Client: How does a nanobody grip helices where greasy side chains lie among polar and charged ones? My target is small ribosomal subunit protein bS20 from a Planctomycetota bacterium.

Target sequence: MANSLQAKKRIRQNEKSRLRNKGAKSEIKTLTKKFHSMVESQDKAGAESAFQELSSCLDKAAKNNLYHRNNIARQKSTIAGLLAGLNG

Starting nanobody: EVQLVESGGGLVQAGGSLRLSCAASGFTISGNITYWYRQAPGKEREWVAAIFSRGPTRYADSVKGRFTISRDNSKNTVYLQMNSLKPEDTAVYYCNVVRIDEDGLVDQYWGQGTQVTVSS

The two are predicted to dock like this:
């Protein structure tokens, strides 16, 4: 049995997964700041566009098990509320 | 511990006024967006008003011209001045604050609510 070959494969797979997850978290952080900034500046059209981008990114994160689906559902509900607050 | 406490609710006759308070502890309210929501019995919670961190305010159409949201940073408190109250304004009123954490995820904080009852 080639246990050292399986260990080397596992190390490479763990590093690939770590880098993907780091990139996904960084993207969520960037898109959240973009969305929040547009909400704060009262830019409804920009906030709506940023909402769609952020929502898609959050869905992808749930699909890839970066965050639990219940966490993502709460995130999406919260950002939808922020967007709704611009409709007054 | 982060906490929001609403107060100022009560029983008032139609046409009357009330001022609600939302006192925050464990964080600074002025750097965040604060909302008032309300929920009447058997109805969904609905958005009422917002004050944004830079000062802009927004209102639901049903309360425009009658309600005013404001903030006193020295008391770490947001207010809702409710004038010309109608029976339709009867509800539990909730204060809500949204914050962004270090990972870029959003957190919500809610108070336990204060009852407003408007009699005809």
């Amino acid at each position: 049995m080639a246990n050292s070959l399986q260990a080397k494969k596992r190390i490479r797979q763990n590093e690939k997964s770590r880098l993907r997850n780091k990139g996904a978290k960084s993207e969520i952080k960037t898109l959240t700041k973009k969305f929040h900034s547009m909400v704060e500046s009262q830019d409804k059209a920009g906030a709506e566009s940023a909402f769609q981008e952020l929502s898609s990114c959050l869905d992808k994160a749930a699909k890839n098990n970066l965050y639990h689906r219940n966490n993502i559902a709460r995130q999406k509900s919260t950002i939808a509320g922020l967007l709704a607050g611009l409709n007054g | 511990e982060v906490q929001l406490v609403e107060s100022g609710g009560g029983l008032v006759q139609a046409g009357g006024s009330l001022r609600l308070s939302c006192a925050a502890s464990g964080f600074t309210i002025s750097g965040n967006i604060t909302y008032w929501y309300r929920q009447a019995p058997g109805k969904e919670r609905e958005w009422v008003a917002a004050i944004f961190s830079r000062g802009p305010t927004r209102y639901a159409d049903s309360v425009k011209g009658r309600f005013t949201i404001s903030r006193d940073n020295s008391k770490n408190t947001v207010y809702l001045q409710m004038n010309s109250l109608k029976p339709e304004d009867t509800a539990v009123y909730y204060c809500n604050v949204v914050r962004i954490d270090e990972d870029g995820l959003v957190d919500q904080y809610w108070g336990q609510g204060t009852q407003v009852t408007v009699s005809s």

Consultant: It has to cover the nonpolar patches while finding partners for the polar groups it buries. Here the binder's CDR3 lies along the target's T32, Q75, T78 and L82, while CDR2 meets V39, E40, Q42 and L86. Nanobody numbering simply runs along the chain. Every structure and change in binding we discuss is a computed prediction, not an observation.

Client: What does the mutation Q108->N in the binder's CDR3 do?

Consultant: It ranks better and becomes the parent sequence. Glutamine hydrogen-bonds to the target's T78, whereas the shorter asparagine just rests against it. Elsewhere, binder Y35 gains a hydrogen bond to the backbone of target L82, and binder W47 reaches target A84, though binder P56 eases off target Q42. The shorter amide may let the nanobody settle differently.

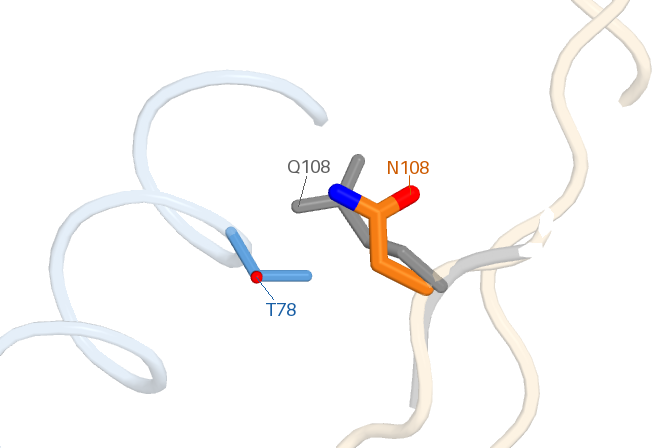
Q108->N beside target T78, with the old side chain gray, the new one orange and the target blue. Here and below, any dashes link polar atoms that lie close in one sampled model; the description keeps to bonds found in a majority of the models.

Client: And Y35->F, in CDR1?

Consultant: That scores below the parent. The ring still touches the target's L82, but without a hydroxyl it cannot bond to that residue's backbone. New contacts elsewhere apparently fail to compensate, so tyrosine stays.

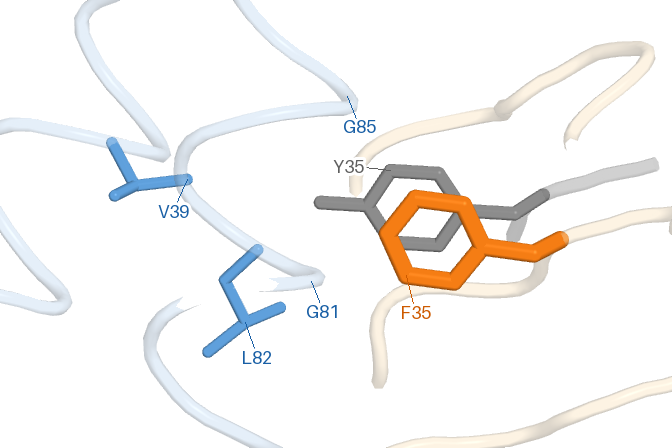
Y35->F with target V39, G81, L82 and G85.

Client: What about E102->D in CDR3?

Consultant: The ranking is essentially unchanged, and the parent is kept. Either acid bonds to the target's K29 through its own backbone, which probably explains why side-chain length matters little.

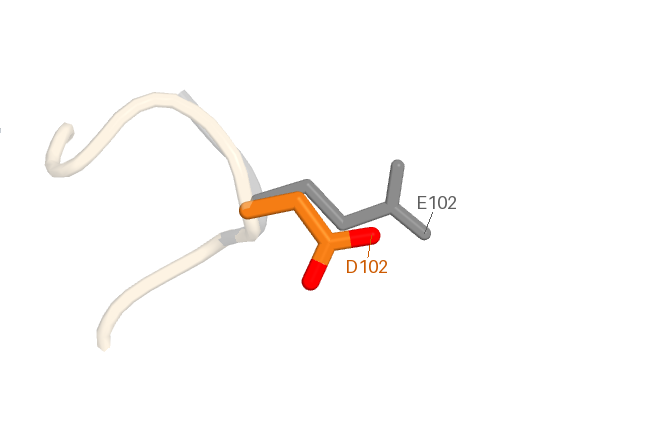
E102->D, with no target residue near enough to draw.

Client: How does F52->H fare in CDR2?

Consultant: It is predicted to bind far worse. Phenylalanine lies against the target's V39, Q42 and L86, while the histidine variant cannot be placed reliably. A smaller, more polar ring is presumably a poor cover for valine and leucine.

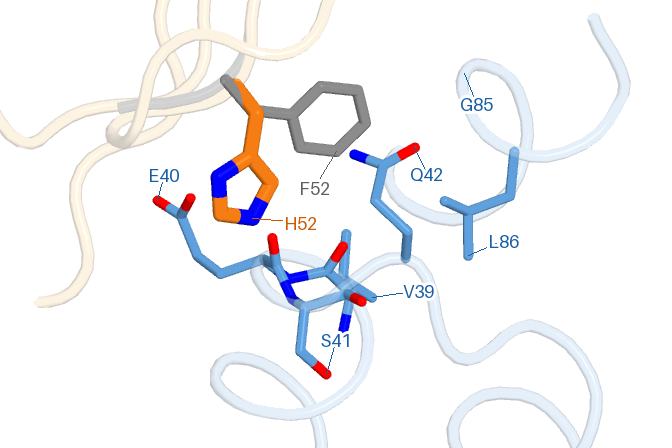
F52->H laid onto the parent's pose, with target V39, E40, S41, Q42, G85 and L86.

Client: Suppose CDR3 takes L105->Y.

Consultant: The modelled interface deteriorates sharply. Leucine touches both Y67 and Q75 on the target, but tyrosine keeps only Y67, and the neighbouring binder G104 loses its backbone bond to target T32. The larger ring may push the loop out of place.

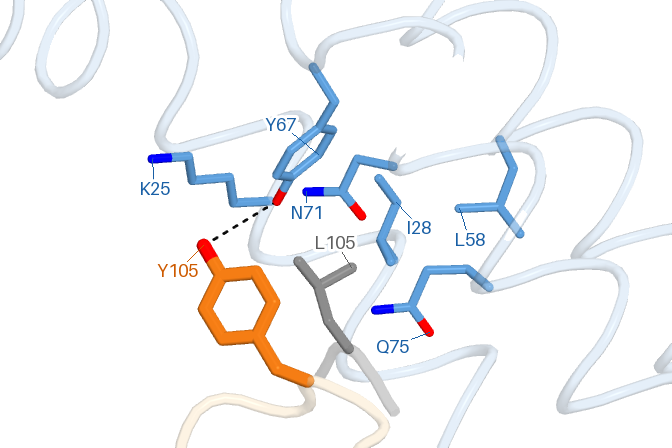
L105->Y with target K25, I28, L58, Y67, N71 and Q75.

Client: What happens with R58->V in CDR2?

Consultant: It ranks far worse, with no dependable binding arrangement. Arginine lies along the target's Q42 and L86, hydrogen-bonding to Q42 and to the backbone at the end of the chain. Valine has neither the reach nor the side-chain donors for that job.

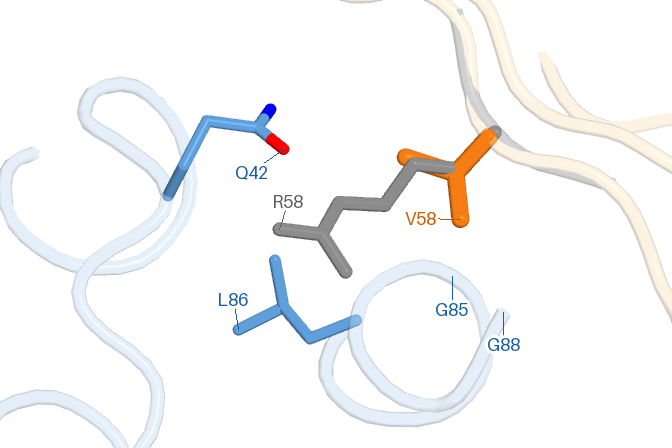
R58->V laid onto the parent's pose, with target Q42, G85, L86 and G88.

Client: Back at position 52, how does F52->W compare?

Consultant: It scores below the parent. Tryptophan keeps the target's Q42 and L86, touches E40, and trades packing against V39 for a bond to its backbone. However, binder S53 loses its backbone bond to target E40, binder Y35 its bond to target L82, and binder W47 its contact with target A84. Together with histidine, this suggests a spot suited to phenylalanine's size and nonpolar ring.

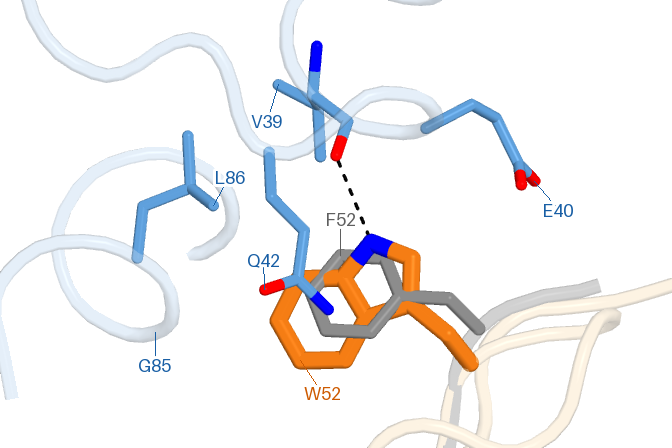
F52->W with target V39, E40, Q42, G85 and L86.

Client: And S53->R, next door?

Consultant: Predicted binding is far worse, and the model finds no convincing placement. Serine hydrogen-bonds to the target's E40 through both backbone and side chain. Arginine offers a complementary charge, but is probably too long for such a close approach.

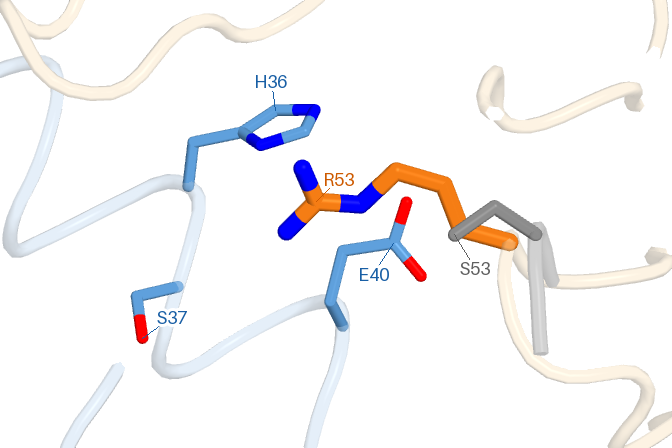
S53->R laid onto the parent's pose, with target H36, S37 and E40.

Client: What does V98->L do in CDR3?

Consultant: It falls far below the parent in rank. Valine sits against the target's T78 and L82, while leucine leaves the docking uncertain. Both are nonpolar, so the likely difficulty is leucine's extra length or different branching.

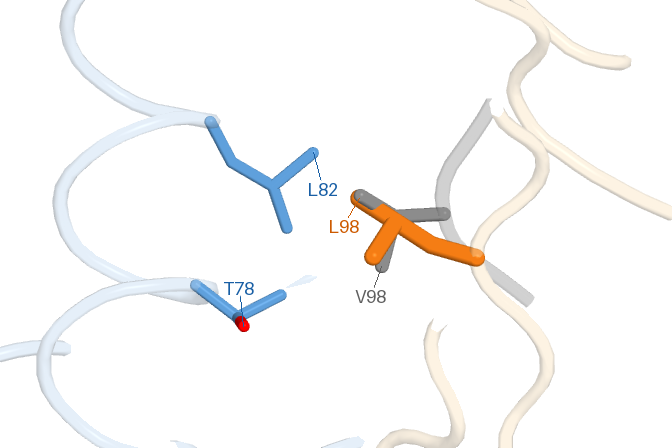
V98->L with target T78 and L82.

Client: How about P56->N in CDR2?

Consultant: The modelled interface deteriorates badly. Proline only grazes the target's Q42, and asparagine only grazes E40. Farther off, binder I33 loses target E40, binder Y35 its bond to target L82, and binder W47 its contact with target A84. Position 56's own contacts do not explain a drop this large.

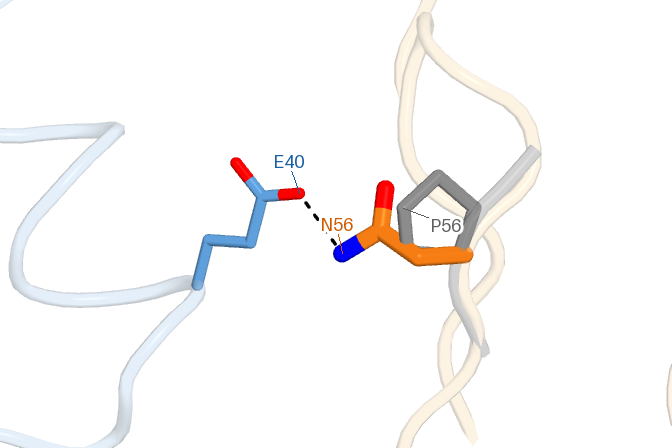
P56->N near target E40, with the parent binder laid onto the new pose.

Client: What comes of S53->K?

Consultant: It ranks far worse. Serine's bonds to the target's E40 vanish, lysine finds no stable partner, and the nanobody shifts. Binder I33 and Y35 move onto target H36, giving up their E40 contact and L82 bond respectively. As with arginine, positive charge seems no substitute for a short, well-placed hydroxyl.

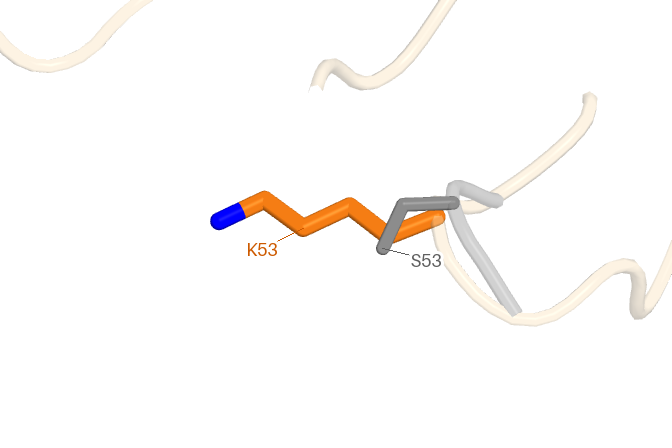
S53->K with the parent binder laid onto the new pose and no target residue near enough to draw.

Client: And the isomer swap L105->I?

Consultant: This round scores far below the parent. Isoleucine holds neither of leucine's target partners, Y67 and Q75. Binder G104 and V106 lose their backbone bonds to target T32 and Q75, and a new salt bridge from binder D103 to target K29 does not make up for it. Since tyrosine also disturbs the loop, leucine's particular shape appears to seat it.

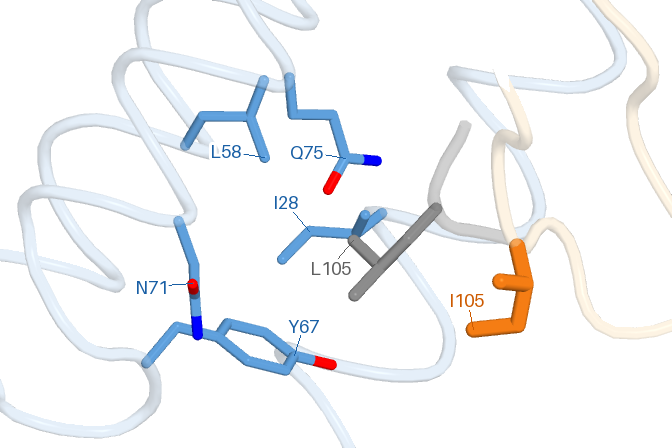
L105->I with target I28, L58, Y67, N71 and Q75.

Client: What is the result of P56->G?

Consultant: It is predicted to bind much worse. Glycine brushes the target's Q42 as proline does, but binder R58 loses its bond to that residue, and binder Y35's bond and W47's contact near target L82 and A84 go too. Proline may matter because its ring restrains the CDR2 backbone.

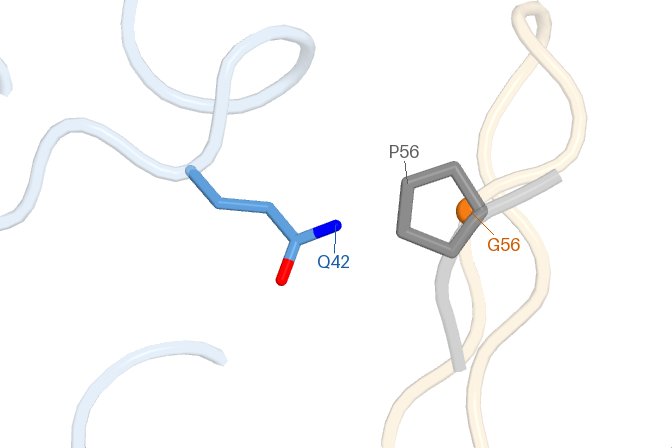
P56->G beside target Q42.

Client: And P56->E?

Consultant: That ranks far worse, and proline's light touch on the target's Q42 gives way to an unresolved pose. Repulsion from target E40 could contribute, but lost backbone restraint would account for asparagine, glycine and glutamate alike.

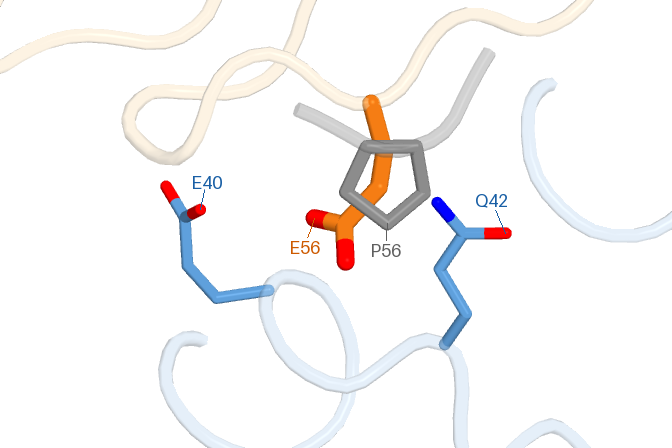
P56->E with target E40 and Q42.

Client: How does I33->L do in CDR1?

Consultant: The modelled interface suffers a large deterioration. Isoleucine leans on the target's E40, whereas leucine meets H36. Binder F52 loses target Q42, and binder Y35's bond to target L82 and W47's contact with target A84 disappear. Moving the branch point seems to unsettle the neighbours.

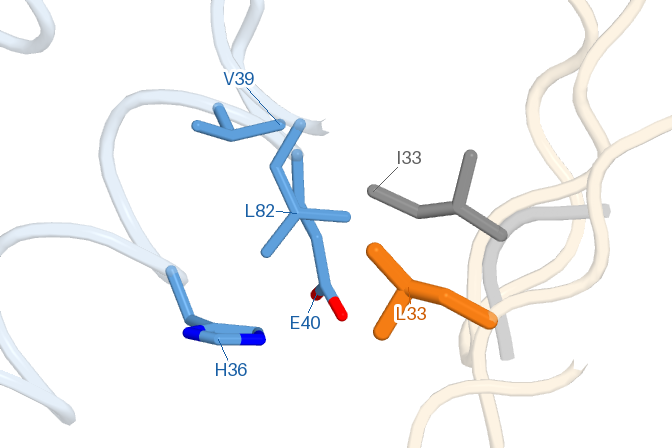
I33->L with target H36, V39, E40 and L82.

Client: What about N108->M?

Consultant: It scores far below the parent. Asparagine rests against the target's T78, but with methionine no trustworthy complex emerges. Both amides fare better, suggesting that this position favors a polar group, preferably a short one.

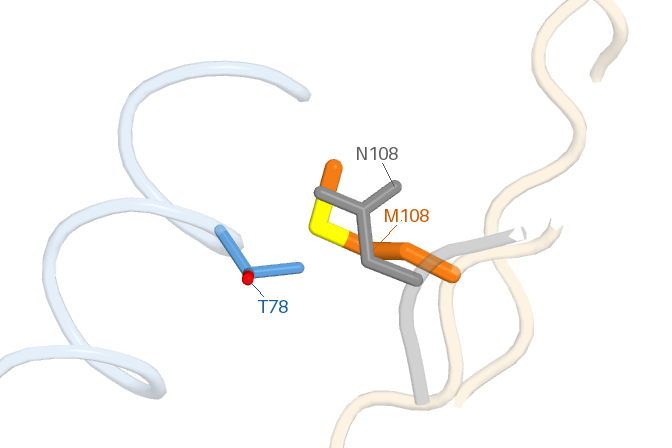
N108->M laid onto the parent's pose, with target T78.

Client: And V106->Y in CDR3?

Consultant: The modelled interface improves, making this the new parent sequence. Valine touches the target's Q75, T78 and I79. Tyrosine keeps T78, I79 and the backbone bond to Q75, extends to the target's T32, F35 and L82, and hydrogen-bonds to H36. Its ring appears to fill a largely nonpolar space between helices while its hydroxyl finds a polar partner. That evidently outweighs losing binder Y35's bond to target L82 and binder W47's contact with target A84.

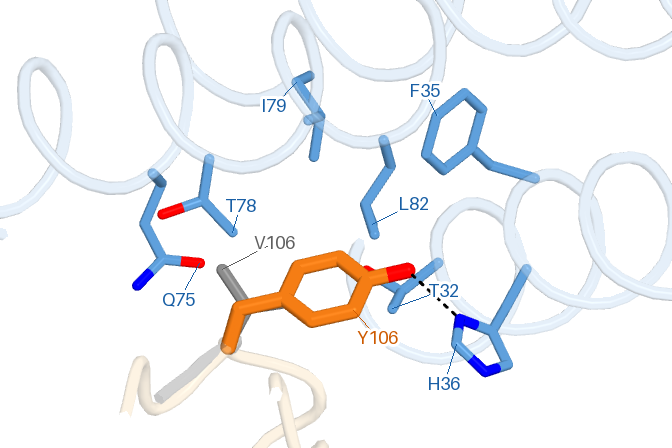
V106->Y with target T32, F35, H36, Q75, T78, I79 and L82.

Client: What does E102->D do on this parent?

Consultant: Again it ranks about level, so glutamate stays. The binder's backbone bond to target K29 survives with either side chain.

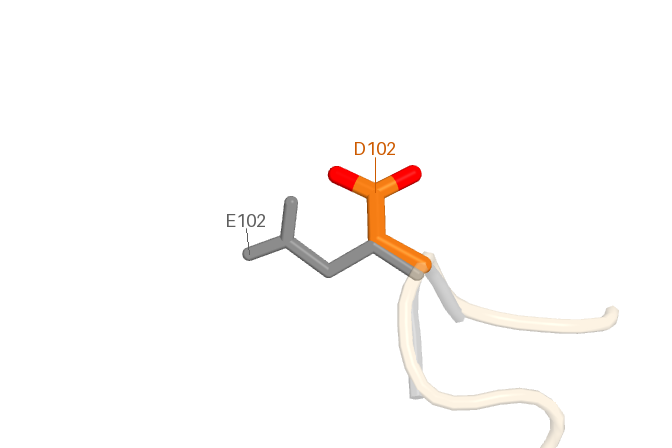
E102->D on the new parent, with no target residue close enough to show.

Client: Which design comes out best overall?

Consultant: The one carrying Q108->N + V106->Y. It ranks far better than the start, with a confidently predicted interface in which binder N108 now hydrogen-bonds to target T78.

Final sequence: EVQLVESGGGLVQAGGSLRLSCAASGFTISGNITYWYRQAPGKEREWVAAIFSRGPTRYADSVKGRFTISRDNSKNTVYLQMNSLKPEDTAVYYCNVVRIDEDGLYDNYWGQGTQVTVSS

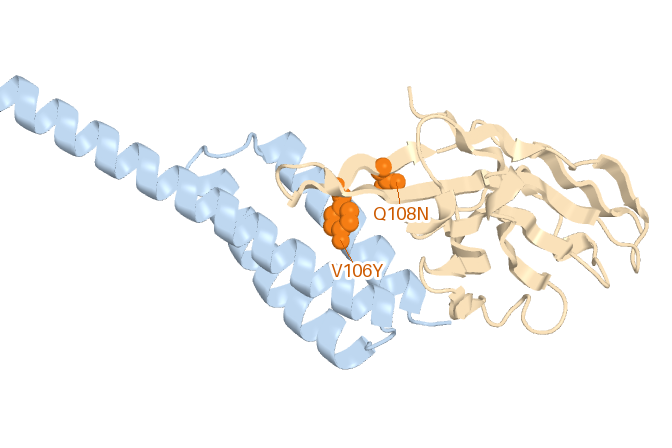
The final complex, with the target pale blue, the binder pale orange and the changed side chains as orange spheres.

Client: So what does this target want from a binder?

Consultant: In CDR3, the predictions favor tyrosine at 106, spanning the target's helices and bonding to H36. Around it they favor leucine at 105 against target Y67 and Q75, compact valine at 98 against target T78 and L82, and a short amide at 108. Either acid serves at 102, where the backbone makes the contact.

In CDR2, they favor phenylalanine at 52 over target V39 and L86, serine at 53 for target E40, proline at 56, and arginine at 58 reaching target Q42 and the backbone of L86. In CDR1, they prefer isoleucine at 33 and tyrosine at 35.

They argue against long basic side chains at 53, replacing the proline, trading away polar groups at 35, 58 or 108, and assuming that similar hydrophobic residues are interchangeable. Added bulk is predicted to help at 106, where there seems to be room, and to hurt at 52, 98 and 105.